# Mutating a nanobody against a Lokiarchaeota plasmid stabilization protein

The starting design was a 122-residue nanobody set against the helices and a neighboring strand of a plasmid stabilization protein from Candidatus Lokiarchaeota. All structures and binding effects were predicted by evaluating modelled interfaces, and none was measured.

Target sequence: MADREWTIELSKSAEDNMDQILLHISQKISHQQVQAFLRGFYDTLEDIKRFPRMYAKLLDLDNPNIRHFIYNKYRIVYELIETERVIRILTIFHSRQQLRLSNII

Starting nanobody: QVQLVESGGGLVQAGGSLRLSCAASGLTISKYLLGWFRQAPGKEREFVAAISPKGYTNYADSVKGRFTISRDNSKNTQYLQMNSLKPEDTAVYYCAALGVTFGPSLGFHLYWGQGTQVTVSS

Folding the sequences together gives this model.
């Protein structure tokens, strides 16, 4: 039995978001806090690989494959691409900000 | 095996300048968040500067306008240009590289150099 494992990729927008988030936390958080932040973030991503639908649907869209969660004050929006077994991180933004639909498409 | 090796430290008079280099081997810096930290005797290691893969920079308030971080991907090396040095800048300076990966394997890697001493005399 060969199970095709889900893989995670970032949209170009999410790459920019991650770039800026890492830059910000490196300034404000000690060495151990940076590692703890990343360890927890990656643990959450591993959970999503195992249970892709564990987090809520994005209610602004009538699309069951677009989901979101909050990690450490950031909202992460992701898309399930069933045919490729890909979880695409669409955008990452501070949870106090409103979602811009242009960042999803 | 990954190594980060700092150079360019030394003794300098207040108001002077130094340029630190950090050469990397066993990794390609172009995809890494790069940074400099410093540690004075009896104090915790503190952030100095960072530069992202896309070239965005951040600086500690105490060094803004005086220090400039840069990277030369073709030489696999990052730099810290330190101008208008003060006795308070005296510390061991460490370079760092943080890489994150996505795709089939998820992970992150944080690497440190061995440090170079900078001493600023009044």
């Amino acid at each position: 039995m060969a199970d095709r494992e889900w893989t995670i990729e970032l949209s170009k927008s999410a790459e920019d978001n991650m770039d800026q988030i890492l830059l910000h936390i490196s300034q404000k958080i000690s060495h151990q806090q940076v590692q703890a932040f990343l360890r927890g973030f990656y643990d959450t991503l591993e959970d999503i690989k195992r249970f892709p639908r564990m987090y809520a649907k994005l209610l602004d869209l009538d699309n069951p494959n677009i989901r979101h969660f909050i990690y450490n004050k950031y909202r992460i929006v992701y898309e399930l691409i069933e045919t490729e077994r890909v979880i695409r991180i669409l955008t990452i933004f501070h949870s106090r900000q409103q979602l811009r639909l242009s960042n999803i498409i | 095996q990954v190594q980060l090796v700092e150079s360019g430290g030394g003794l300098v008079q207040a108001g002077g300048s130094l340029r630190l280099s950090c050469a990397a081997s066993g990794l390609t810096i172009s995809k890494y968040l790069l940074g400099w930290f410093r540690q004075a005797p009896g104090k915790e290691r503190e952030f100095v500067a960072a530069i992202s893969p896309k070239g965005y920079t951040n600086y500690a308030d105490s060094v803004k306008g005086r220090f400039t971080i840069s990277r030369d991907n073709s030489k696999n090396t990052q730099y810290l240009q330190m101008n208008s040095l003060k006795p308070e800048d005296t510390a061991v300076y460490y370079c760092a590289a943080l890489g994150v990966t996505f795709g089939p394997s998820l992970g992150f890697h944080l690497y440190w150099g061995q440090g170079t001493q900078v001493t600023v005399s009044s």

Residues are numbered sequentially along each chain, without an antibody numbering scheme.

The binder's CDR1 and CDR2 loops faced the target helix running through Asp16, Asp19, Leu22 and Leu23. In CDR3, Val100, Phe102, Leu106 and Phe108 covered a largely nonpolar target surface that included Leu38, Tyr42 and Leu45, while Gly103 formed a backbone hydrogen bond with target Ile8. Each trial mutated the baseline, the best design up to that point.

## Trial 1: I51V

I51V left predicted affinity about the same. In CDR2, isoleucine and valine alike only grazed target Leu23, so the missing methyl group probably mattered little. The baseline was kept.

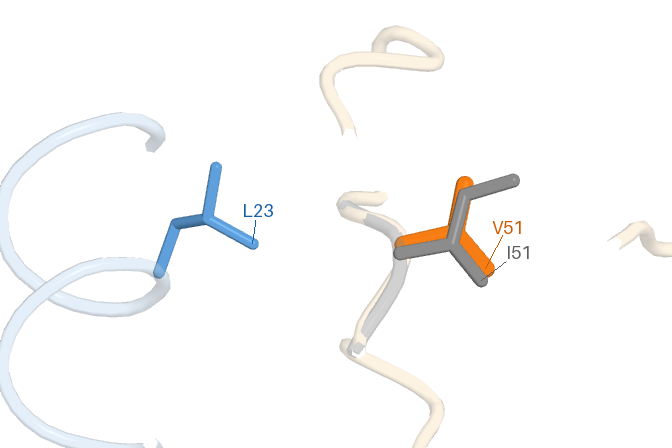
I51V beside target Leu23, with the old side chain gray, the new one orange and target residues blue. Only one of the repeated predictions is pictured each time, with dashes for its possible hydrogen bonds; the text counts only contacts that most of the models share.

## Trial 2: S52M+L98Y

S52M+L98Y was predicted to bind far worse and was discarded. Binder Ser52 had hydrogen-bonded to target Asp19, and CDR3 Leu98 had rested against target Leu38. The variant could not be placed reliably. Methionine lacks serine's hydroxyl and tyrosine needs more room than leucine, so either could have been responsible.

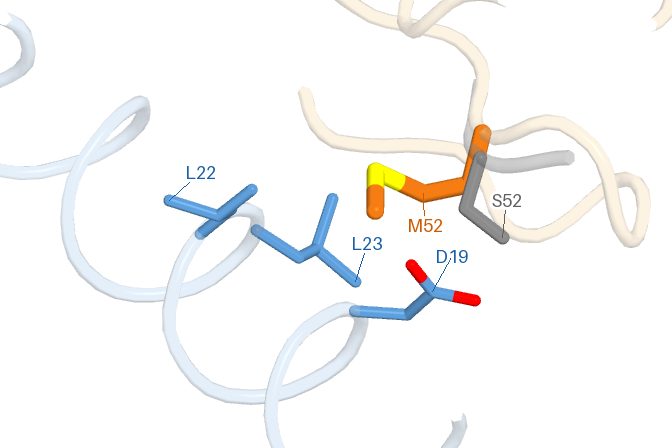
S52M with target Asp19, Leu22 and Leu23.

## Trial 3: P53I+G103L

P53I+G103L was a better predicted binder and became the baseline. In CDR2, Ile53 made a backbone hydrogen bond to target Asp19, which proline had scarcely reached. Unlike proline, isoleucine has a backbone NH to donate. Binder Leu103 met target Ile8 through packing, replacing glycine's backbone bond.

The pose also shifted. Binder Lys54 traded its salt bridge with target Asp16 for a backbone bond to Asp19, and binder Tyr56 hydrogen-bonded to Asp16. Neither mutation could be credited alone.

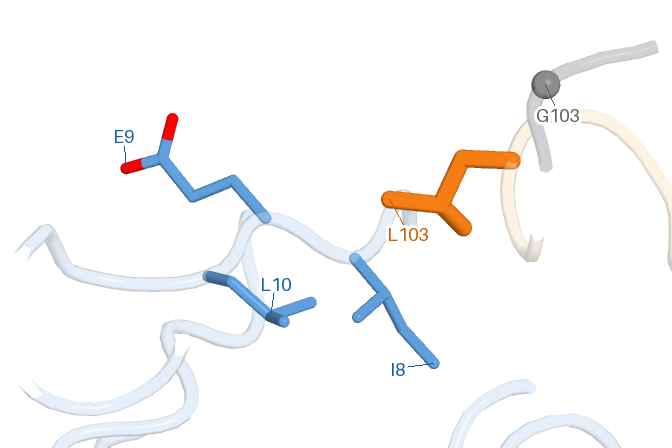
G103L with target Ile8, Glu9 and Leu10, the old binder overlaid on the new pose.

## Trial 4: V100P+F108H

V100P+F108H was computed to be strongly unfavorable and was dropped. Binder Val100 had touched target Leu22 and Leu38, and Phe108 had lain against target Val34, Gln35 and Leu38. No dependable pose emerged. Proline may have distorted CDR3, and histidine's polar ring may have suited this greasy surface poorly.

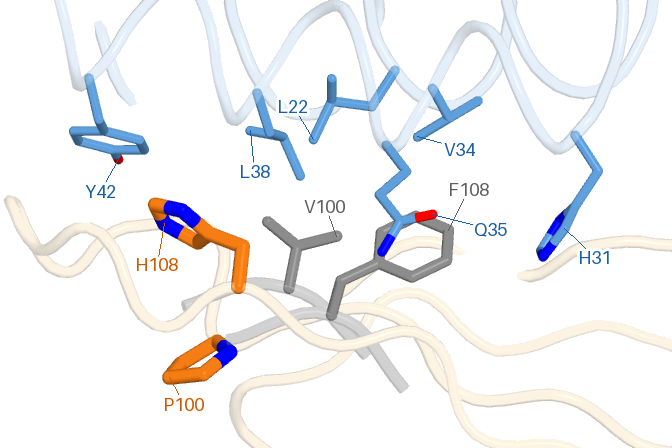
V100P and F108H near target Leu22, Val34, Gln35 and Leu38.

## Trial 5: Y56R+F108T

Predicted affinity was much lower with Y56R+F108T, so the baseline stood. Binder Arg56 gave up tyrosine's hydrogen bond to target Asp16 but formed a salt bridge with Asp19. Thr108 kept target Leu38 and bonded to Gln35 through the backbone, but lost Val34. Nearby, binder Leu106 left target Arg39 and Tyr42. The new polar bonds apparently could not repay the lost packing.

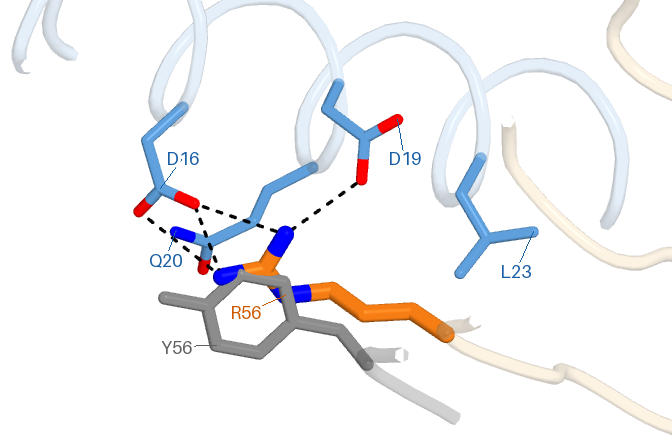
Y56R with target Asp16, Asp19, Gln20 and Leu23.

## Trial 6: V100Q

V100Q was expected to reduce affinity sharply and was rejected. Valine had sat against target Leu22 and Leu38, whereas the glutamine variant had no trustworthy pose. This single mutation suggested that the site favored a compact nonpolar side chain, since leucine side chains offer an amide no hydrogen-bond partners.

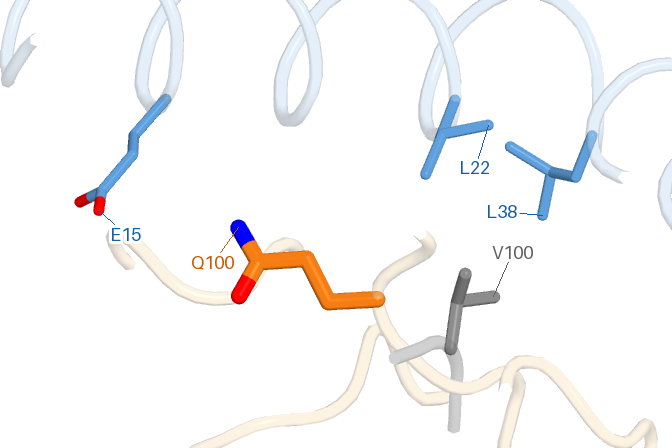
V100Q with target Glu15, Leu22 and Leu38.

## Trial 7: L33V+P104F

L33V+P104F was a far poorer predicted binder and was not retained. In CDR1, Val33 still reached target Leu22 and Leu23, as leucine had. In CDR3, Phe104 made no lasting contact, whereas proline had formed a backbone bond to target Tyr42. Binder Phe102 also lost Tyr42. A disturbed loop or looser packing by valine might explain the result.

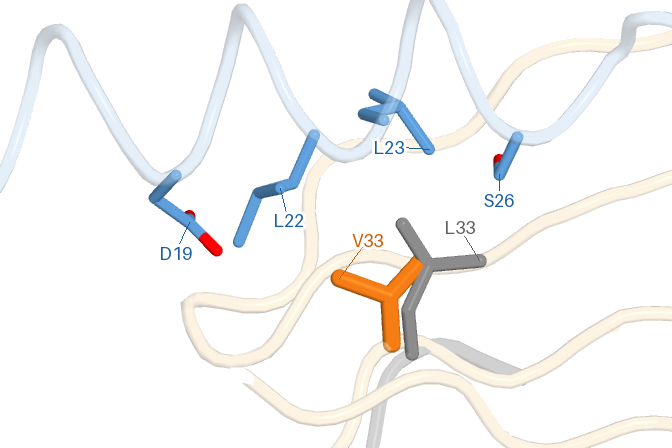
L33V with target Asp19, Leu22, Leu23 and Ser26.

## Trial 8: S52N+L110K

S52N+L110K was predicted to bind much worse and was set aside. Binder Asn52 preserved serine's bond to target Asp19 and added one to Gln20, while Lys110 touched target His31, as leucine had. Binder Tyr56, however, lost its bond to target Asp16. These contacts did not readily explain so large a drop.

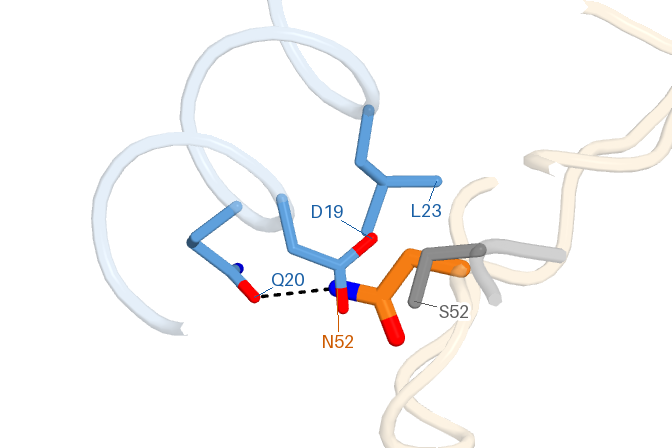
S52N with target Asp19, Gln20 and Leu23.

## Trial 9: I51F+L103F

I51F+L103F was computed to be roughly neutral, leaving the baseline in place. Binder Phe51, like isoleucine, hardly met target Leu23. Phe103 extended leucine's contact with target Ile8 to Leu10 and Leu45, and binder Lys54 gained a salt bridge with target Glu15. The added contacts brought no clear predicted benefit.

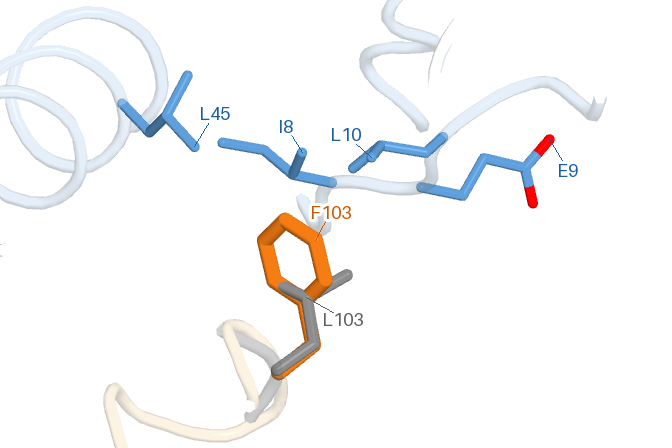
L103F with target Ile8, Glu9, Leu10 and Leu45.

## Trial 10: S52E+F108K

S52E+F108K was expected to reduce affinity greatly and was abandoned. The variant's placement was uncertain, so its contacts were unknown. Binder Glu52 would have brought a negative charge toward target Asp19, serine's hydrogen-bond partner. Lys108 would have put a positive charge where phenylalanine had covered target Val34 and Leu38. Either was a plausible liability.

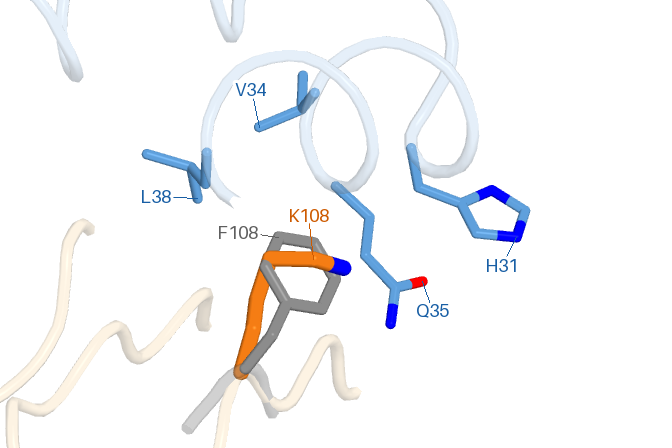
F108K near target His31, Val34, Gln35 and Leu38, the variant overlaid on the earlier design's pose.

## Trial 11: V100H+L106V

With V100H+L106V, predicted affinity fell steeply, and the baseline held. Binder Val100 had contacted target Leu22 and Leu38, and Leu106 had spanned target Leu38, Arg39 and Tyr42. The model found no convincing arrangement for the variant. Histidine, like glutamine before it, was larger and more polar than valine, although shortening Leu106 may also have contributed.

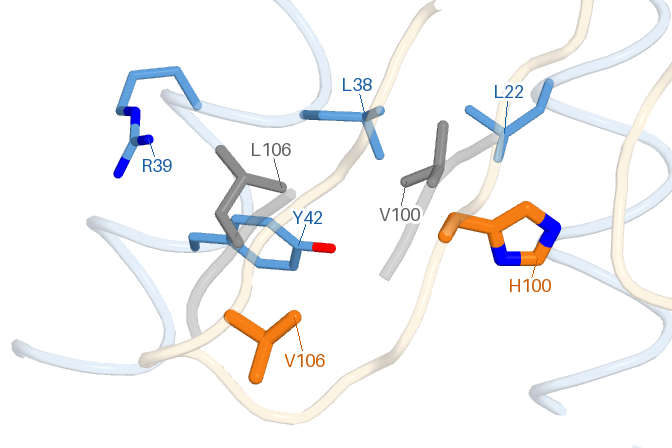
V100H and L106V with target Leu22, Leu38, Arg39 and Tyr42.

## Trial 12: F102M

F102M was predicted to bind about as well as the baseline and was not adopted. Methionine kept phenylalanine's contacts with target Phe41 and Tyr42 but lost Met18 and Leu38. A flexible nonpolar side chain thus seemed an adequate substitute for the ring.

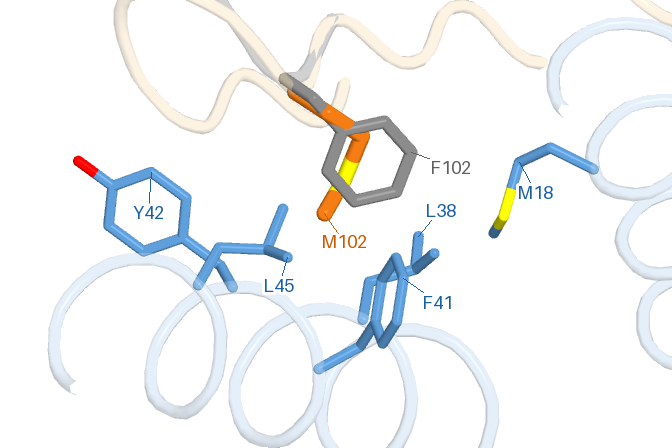
F102M with target Met18, Leu38, Phe41, Tyr42 and Leu45.

## Trial 13: A50K+F108L

A50K+F108L was computed to be highly unfavorable and went no further. CDR2 Ala50 had only brushed target Leu23, while binder Phe108 had covered target Val34, Gln35 and Leu38. The variant gave no credible pose. Lysine may have been too long for alanine's space, or leucine may have been a poor match for the flat ring it replaced.

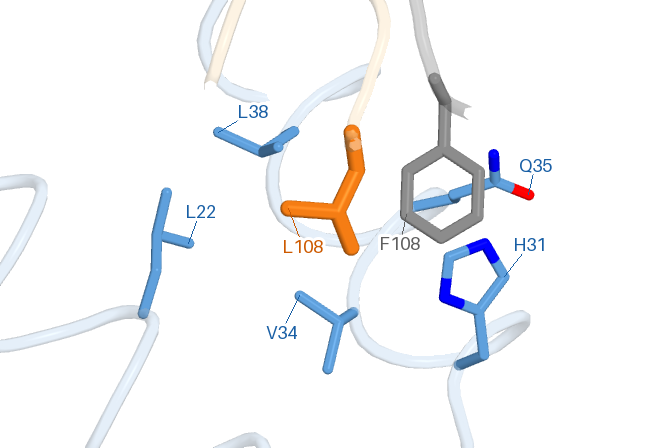
F108L with target Leu22, His31, Val34, Gln35 and Leu38.

## Trial 14: P104R

P104R was expected to enhance affinity and was carried forward as the baseline. Arginine lost proline's backbone bond and only skimmed target Tyr42, so its own contacts did not explain the gain. Elsewhere, binder Phe102 and Leu103 reached target Leu10, and framework Trp112 met target His31, though some other packing was lost. Since phenylalanine here had been part of a losing pair, the benefit might have required a polar replacement for proline.

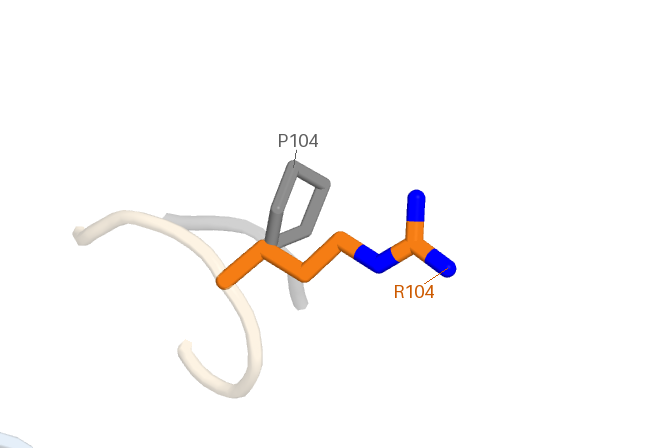
P104R, with no target residue near enough to be drawn.

## Trial 15: F108W

Predicted affinity was far lower for F108W, which was discarded. Phenylalanine had contacted target Val34 and Gln35 in this baseline, whereas tryptophan lay against Leu38, Arg39 and Tyr42. Binder Leu33 lost target Ser26, and binder Tyr56 lost its bond to target Asp16. The larger ring may have unsettled the wider interface, suggesting that aromatic character alone was insufficient.

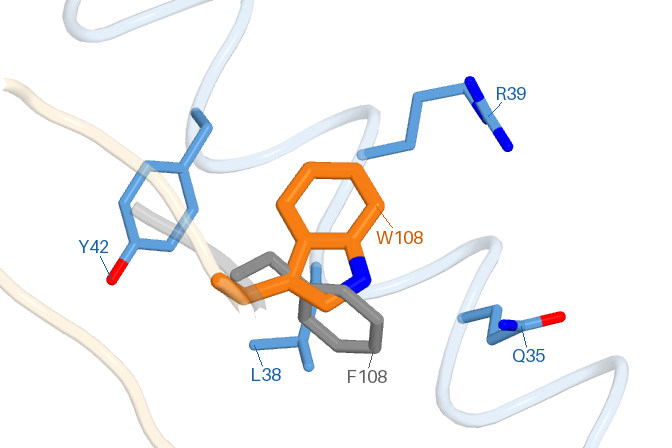
F108W with target Gln35, Leu38, Arg39 and Tyr42, the old binder overlaid on the new pose.

## Trial 16: N58K+L103G

N58K+L103G was predicted to bind better and became the baseline. CDR2 Lys58 rested against target Leu23, as asparagine had. Restoring binder Gly103 exchanged packing against target Leu10 for the original backbone bond with Ile8.

The pose shifted again. Binder Lys54 regained its salt bridge with target Asp16 as Tyr56 let go of it, and binder Leu98 reached target Ile29. The two mutations' contributions could not be separated.

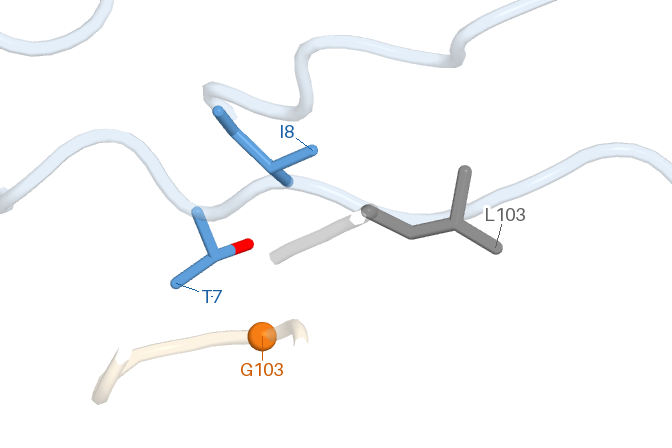
L103G with target Thr7 and Ile8, the old binder overlaid on the new pose.

## The final design

The best design overall carried P53I+N58K+P104R. It was a far better predicted binder than the start, and its interface was modelled with confidence.

Final nanobody: QVQLVESGGGLVQAGGSLRLSCAASGLTISKYLLGWFRQAPGKEREFVAAISIKGYTKYADSVKGRFTISRDNSKNTQYLQMNSLKPEDTAVYYCAALGVTFGRSLGFHLYWGQGTQVTVSS

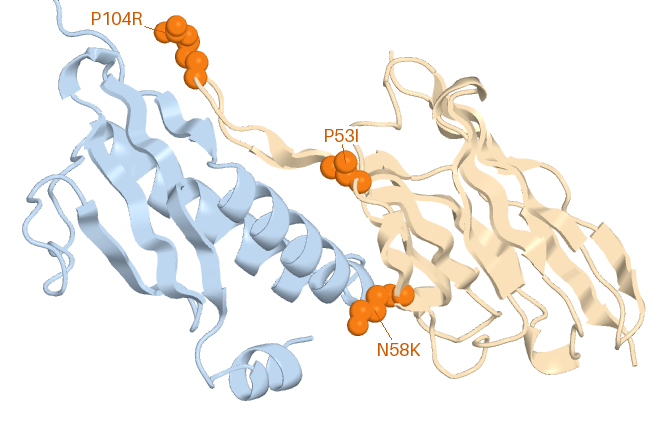
The final complex, with the target pale blue, the binder pale orange and side chains that differ from the start as orange spheres.

## What the target wants from a binder

The predictions favored a nonpolar CDR3 face over target Leu22, Leu38, Tyr42 and Leu45. It comprised compact Val100, phenylalanine or methionine at binder position 102, Leu106 and Phe108. At the target's strand, the best design used Gly103 for a backbone bond to Ile8, although larger residues had been accommodated. Arginine was preferred to proline at binder position 104, where the final backbone bonded to target Lys49.

Along the target's acidic helix, the favored arrangement gathered small, polar Ser52 and the backbones of Ile53 and Lys54 around target Asp19. Lys54 also paired with target Asp16, though that bridge appeared in poorer variants too. Binder Leu33 and Lys58 covered target Leu23, and binder position 51 tolerated different nonpolar residues.

The predictions argued most directly against glutamine at binder position 100 and tryptophan at 108. Every other replacement of Val100, Phe108 or Ser52 also fared badly, but always alongside a second mutation. Extra hydrogen bonds or salt bridges did not by themselves ensure higher predicted affinity.